# Mutations in a minibinder against immunity protein 22

Target, immunity protein 22 of an Actinomycetes polymorphic toxin system (possibly a single domain): MGASGWEYVTPFEGTVEESLKALHAQVFEEEYGDDDTYGSLAELWEDDEFMGEEGTHTILDIGRVVHSTAAPSDHDAQDHGTLRPLAPDRVRHHFGTEHPTPDQFHETVTRAHASLADGHGPGGTLLDECRMRWTGLYVVLHTGAEPSHLGIFGFSGD

Starting minibinder, 86 residues: MSEEEERLKRIRKIILRDQPYFVRDPIRYTLARKYGFLIPDRELKKLLKEYLFEKLREGKLKDEDEFVYYNMEFARNDERYREVFQ

Here is the predicted structure of the unmutated complex.
Amino acid sequence: MGASGWEYVTPFEGTVEESLKALHAQVFEEEYGDDDTYGSLAELWEDDEFMGEEGTHTILDIGRVVHSTAAPSDHDAQDHGTLRPLAPDRVRHHFGTEHPTPDQFHETVTRAHASLADGHGPGGTLLDECRMRWTGLYVVLHTGAEPSHLGIFGFSGD
Amino acid sequence: MSEEEERLKRIRKIILRDQPYFVRDPIRYTLARKYGFLIPDRELKKLLKEYLFEKLREGKLKDEDEFVYYNMEFARNDERYREVFQ
Repeated sequence: MGASGWEYVTPFEGTVEESLKALHAQVFEEEYGDDDTYGSLAELWEDDEFMGEEGTHTILDIGRVVHSTAAPSDHDAQDHGTLRPLAPDRVRHHFGTEHPTPDQFHETVTRAHASLADGHGPGGTLLDECRMRWTGLYVVLHTGAEPSHLGIFGFSGD
Repeated sequence: MSEEEERLKRIRKIILRDQPYFVRDPIRYTLARKYGFLIPDRELKKLLKEYLFEKLREGKLKDEDEFVYYNMEFARNDERYREVFQ
């Protein structure tokens, strides 16, 4: 396993697309903002040598939202760099509800990481739902009855 | 652009690529197996980058060997990895 996984909980900004854009800005500032090698995310994305096969190992490797629960295919170049919803039945499977909270997402990710560290193998966890490098999944997270955040996870790299 | 400027640009990009504490050696594989392909969390990764950029600004980080050295120095001082480096 040479690929790097990542996870985020980020405020819901009205749409998944705007939420992703805000997360991109946040992550770009966190990762690249203390140095002037790249003046913008666009400059980073245009550096083909840097991006290469490794990418950034962050959500910055994901540039587009796809509003489909259909699995991405590594035979379709358009599926590379995409973020998709986790299917509602898989949300219910992992969280016991179709409306998980940010705390439930954090707990489930923590359990997934603990399972991997224990050597029980990478089977059946939330994180195993993402099966293609350079893709991610999102879950709409709720505070009370209202959407409040996105839980985002995926992996990229080699 | 001078040869020194190009070297510094390469080093900055290496730092930005987010190299983990490890290099190609048994320690890397031990950490991956014990912690399941462990990648430092986002906060720890940020601190490592700040440390490495500090060394670069101080003129103490000039090539890839020094990058590896300071990366390992940071890891040895991290409580989560202390037992691995004992």

The target site includes an acidic stretch (E30, E31, D35, D36), the aromatics Y32 and F50, a loop from E54 to T58, and a helical face bearing V109, T110, H113 and A114. Residues near the N-terminus, including S4 and E7, also contribute.

All structures and binding effects described here are computed, and none has been measured. Every mutation is in the binder, and each trial builds on, and is compared with, the best design so far. The starting design has no reliable placement on the target, so its contacts are unknown.

## Trial 1: R12I and R17L

Two arginines in helix 1 become hydrophobic. The pair is predicted to be deleterious. The binder still cannot be placed, so no contact explains the result.

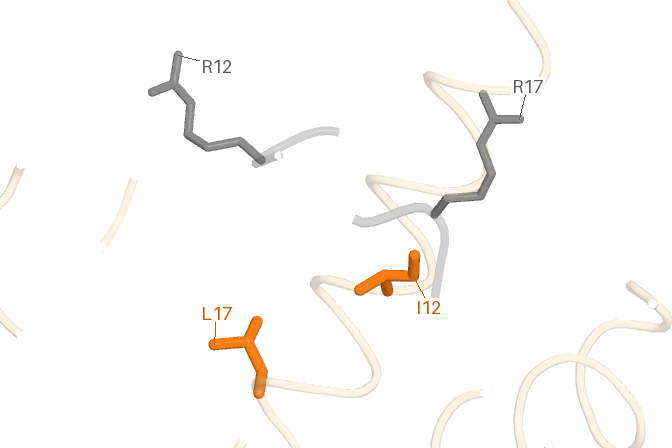
R12I and R17L, with no target residue close enough to draw; close-ups show old side chains in gray, new ones in orange and target residues in blue. These views use one predicted model apiece and draw its polar contacts as dashes; some don't hold up in repeat predictions, and the text doesn't count them.

## Trial 2: F37Y and K45D

Loop residue F37 gains a hydroxyl, and K45 in helix 3 reverses its charge. This variant scores below the start, and its position remains uncertain. Added negative charge may suit the acidic site poorly.

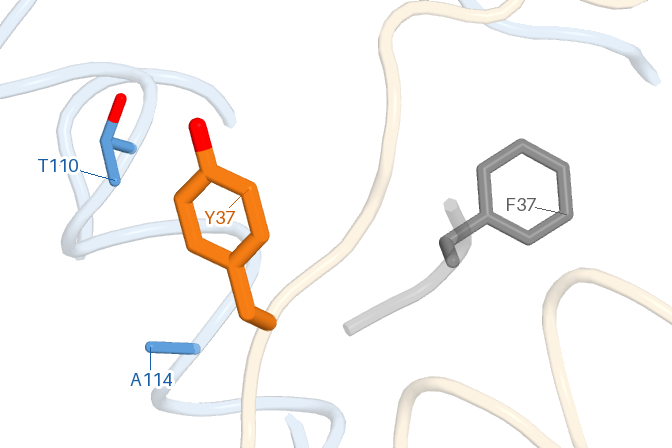
F37Y with target T110 and A114.

## Trial 3: K49D

Another helix 3 lysine becomes aspartate. The mutation is expected to hurt. No dependable binding mode emerges, though charge repulsion is again plausible.

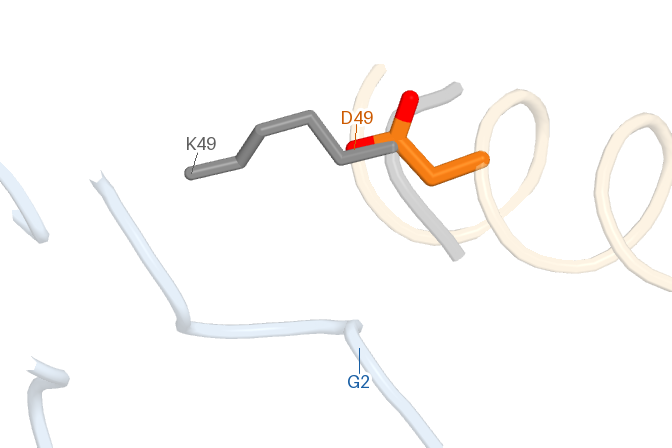
K49D with target G2.

## Trial 4: F37W and F53W

Phenylalanines in a loop and in helix 3 are enlarged to tryptophan. Together they are predicted to destabilize the complex, for reasons the unresolved interface cannot reveal.

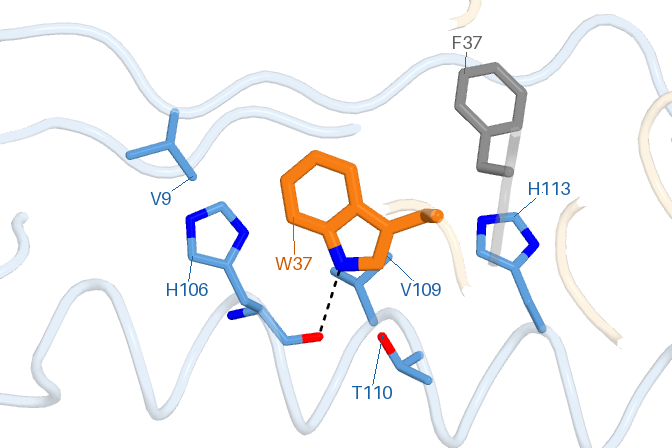
F37W with target H106, V109, T110 and H113.

## Trial 5: Y29T

A bulky tyrosine in helix 2 becomes threonine. This is predicted to be beneficial and is carried forward. The binder now takes a defined position, with T29 grazing target H113 and L116. The smaller side chain may let helix 2 approach the target helix.

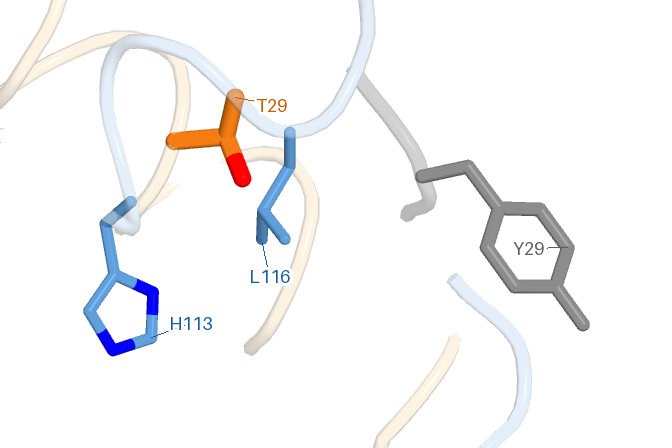
Y29T with target H113 and L116.

## Trial 6: D25N

D25 in helix 2, which only brushes target A3, becomes a neutral amide. The variant scores far below the best design so far and loses its defined placement. Such a faint original contact does not explain the drop.

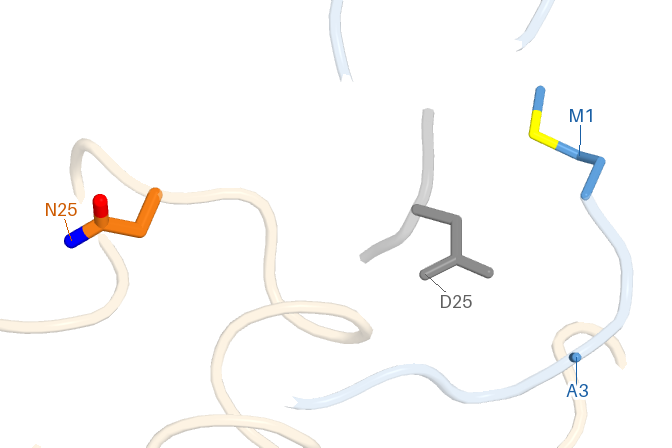
D25N with target M1 and A3.

## Trial 7: K13T

K13 in helix 1 lies against target T37 and forms a salt bridge with D47. Threonine here is predicted to be strongly deleterious. The binding mode becomes uncertain, probably because a short, neutral side chain cannot replace that bridge.

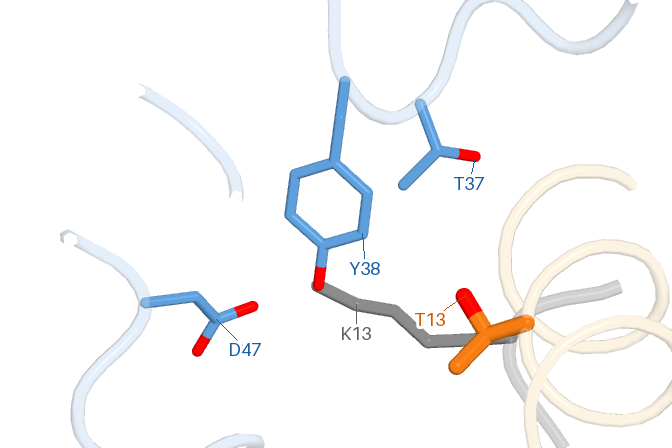
K13T with target T37, Y38 and D47.

## Trial 8: R33F and K49V

R33 in helix 2 rests on target A114, while K49 hydrogen-bonds to the backbone of target E31 and pairs with D34. Making both hydrophobic is expected to hurt greatly. The binder no longer settles in place. Losing K49's polar contacts could be responsible, but R33F may contribute too.

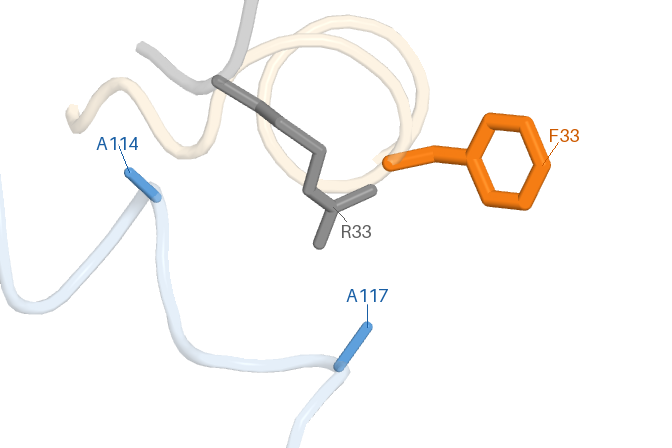
R33F with target A114 and A117.

## Trial 9: L38Y

Loop residue L38 nestles against target V109, T110 and H113. Tyrosine is predicted to destabilize the complex severely, leaving no trustworthy pose. This patch may fit a compact aliphatic group better than a polar ring.

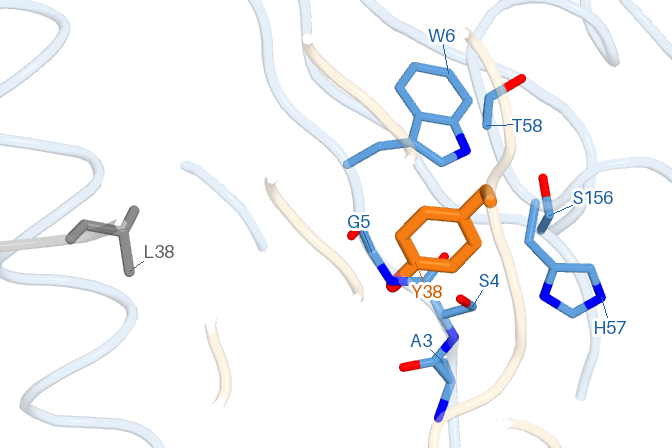
L38Y with target S4, G5, W6, H57 and T58.

## Trial 10: Y21P

Y21, in the loop before helix 2, contacts target S4. The proline variant scores far above the best design so far and replaces it. P21 still touches S4. Elsewhere, binder K13 meets target F50, binder R17 hydrogen-bonds to the F50 backbone, and binder T29 settles against target H113, although K49 loses its bridge to target D34. Proline may stiffen the loop in a shape that seats both flanking helices.

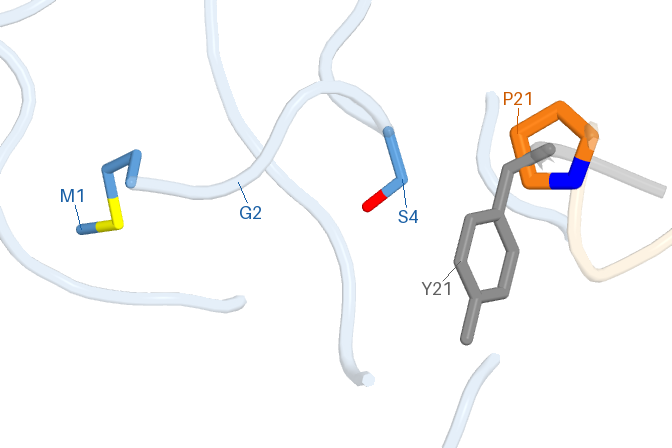
Y21P with target M1, G2 and S4.

## Trial 11: K45M

K45 lies along target E31 and forms a salt bridge with it. Methionine is predicted to be highly deleterious, and the placement becomes unreliable. Since methionine has a similar length but no charge, the charge probably matters.

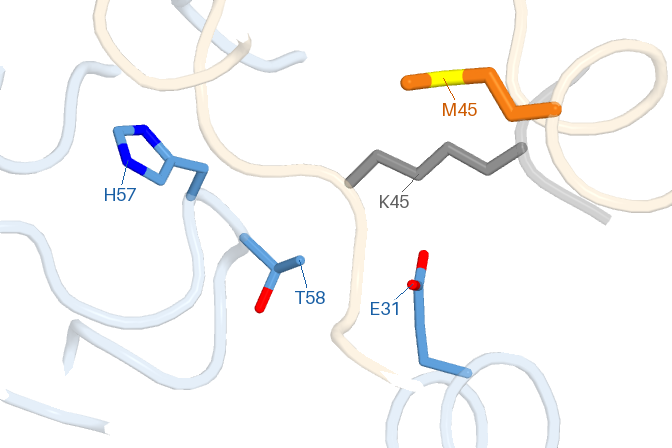
K45M with target E31, H57 and T58.

## Trial 12: F37Y and K45R

F37 has only marginal contact with target T110, and K45 pairs with target E31. Tyrosine and arginine together are expected to hurt substantially. No clear binding mode survives. Arginine keeps the positive charge, which casts suspicion on F37Y, but neither mutation is tested alone.

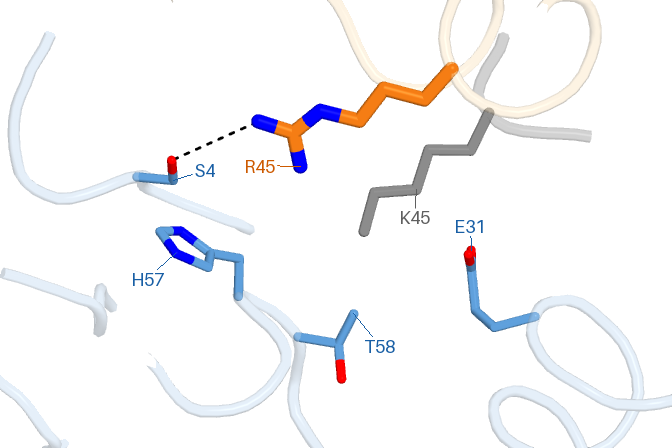
K45R with target E31, H57 and T58.

## Trial 13: R17M and A32V

R17 covers target F50, hydrogen-bonds to its backbone and pairs with E54. A32 in helix 2 sits against target H113 and A114. The double mutant scores far below the best design so far and cannot be placed with confidence. Methionine lacks arginine's polar group, and valine may crowd the target helix; either could account for the loss.

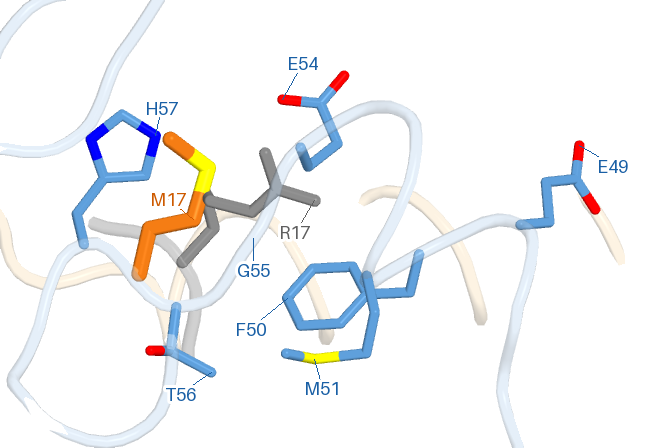
R17M with target F50, E54 and G55.

## Trial 14: Q19I and K45R

Loop residue Q19 contacts target H57, and K45 still bridges to target E31. This pair is predicted to stabilize the complex, and both mutations are kept. I19 spans target T56 and H57, while R45 retains the bridge and also reaches T58.

Binder D25, R28 and D41 gain hydrogen bonds to target S4, H113 and E7, respectively. Binder E50 is no longer close to the like-charged target D34, and binder T29 loses its packing against H113. Broader coverage of the target loop may underlie the gain, which cannot be assigned to either mutation. K45R is evidently tolerated here, adding to the suspicion of F37Y in trial 12.

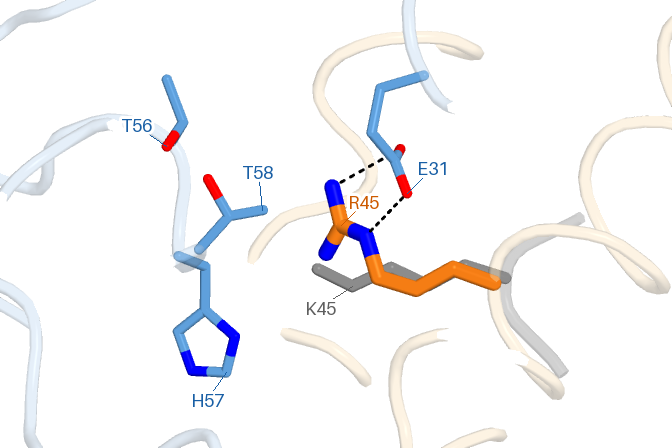
K45R with target E31, T56, H57 and T58.

## Trial 15: D25M

D25 now hydrogen-bonds to target S4. Methionine is expected to hurt considerably. M25 leans on target H113 instead, and binder R33 gains a bridge to target D118. However, the links from binder R17, R28 and D41 to target E54, H113 and E7 are lost. As asparagine also fares poorly, the carboxylate itself may help organize this region.

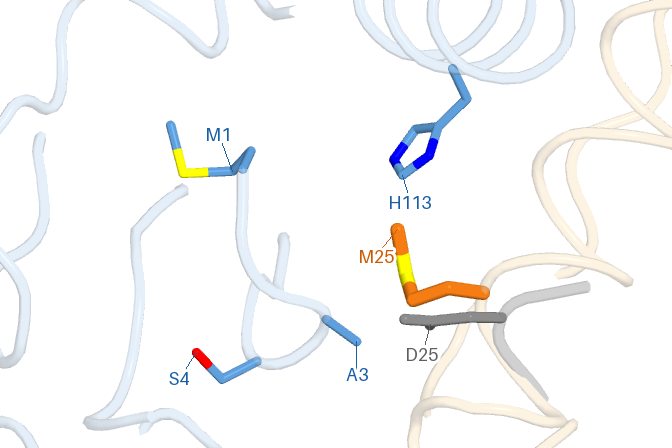
D25M with target A3, S4 and H113.

## Trial 16: L16I and D41E

L16 in helix 1 fits against target Y32, T37 and F50, and D41 in helix 3 hydrogen-bonds through its backbone to target E7. These conservative swaps are predicted to destabilize the complex markedly. I16 trades F50 for D35, and E41 only skims target G5, W6 and H57. Binder R24 gains a hydrogen bond, but binder D25, R28 and R42 lose theirs to target S4, H113 and Q26. Side-chain shape seems to matter at one or both positions.

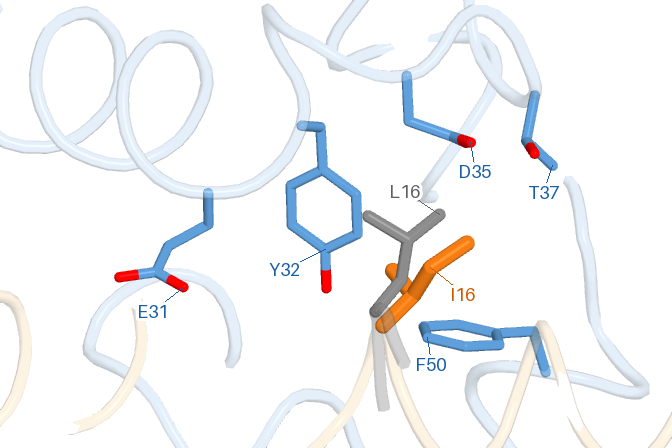
L16I with target Y32, D35, T37 and F50.

## Trial 17: P26V and L38H

P26 in helix 2 makes no persistent target contact, whereas L38 covers target V109, T110 and H113. The variant scores far below the best design so far. V26 also lacks a stable partner. H38 hydrogen-bonds to target E7 and touches H106, V109 and T110, but leaves H113. Despite some new contacts elsewhere, binder R17, D25 and R28 lose their links to target E54, S4 and H113. As with tyrosine, a polar ring may fit poorly at position 38, although removing the proline could also disturb helix 2.

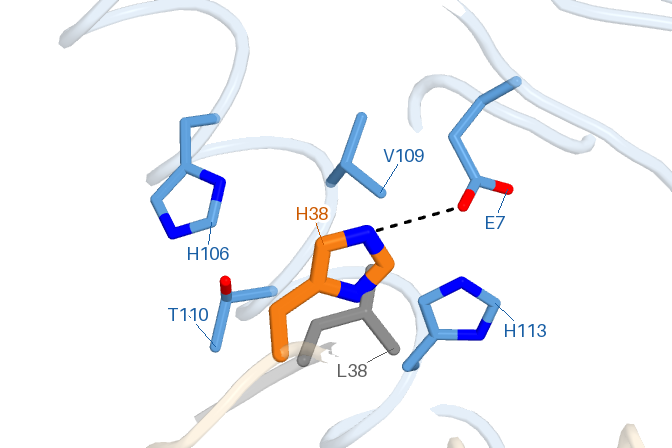
L38H with target E7, H106, V109, T110 and H113.

## The resulting design

The best design overall comes from trial 14 and carries Q19I, Y21P, Y29T and K45R. It scores far above the start, and its interface is predicted with confidence.

Sequence: MSEEEERLKRIRKIILRDIPPFVRDPIRTTLARKYGFLIPDRELRKLLKEYLFEKLREGKLKDEDEFVYYNMEFARNDERYREVFQ

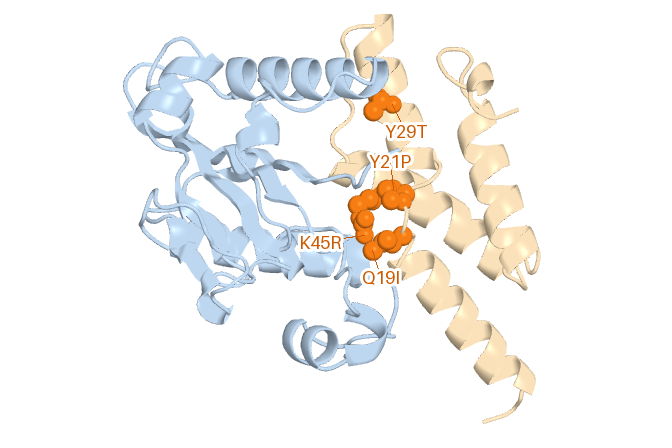
The whole complex, with the target in pale blue, the binder in pale orange and side chains that differ from the start as orange spheres.

## What this target wants from a binder

The predictions favor long, positive side chains facing the target's acidic residues. In binder helix 1, R12 pairs with target D35 and D36, K13 with D47, and R17 with E54. Binder R28 pairs with target E7, and binder R42 and R45 with E30 and E31, where binder K49 also bonds to the target backbone. Single mutations support keeping lysine at 13 and 49 and a positive charge at 45; the other positions rest on modelled contacts or paired mutations.

Between these charges, the models favor closely fitted nonpolar groups: binder L16 on target Y32 and F50, I19 on T56 and H57, A32 on H113 and A114, and L38 on V109, T110 and H113. They also favor proline at binder position 21, a small threonine rather than tyrosine at 29, and aspartate at 25, facing target S4.

The changes to avoid, by prediction, are neutralizing or reversing the interfacial positive charges, replacing D25, and putting polar rings at 38. Enlarging F37 is suspect, though never tested alone. A new local contact is unlikely to pay off if it disrupts the surrounding hydrogen bonds and salt bridges.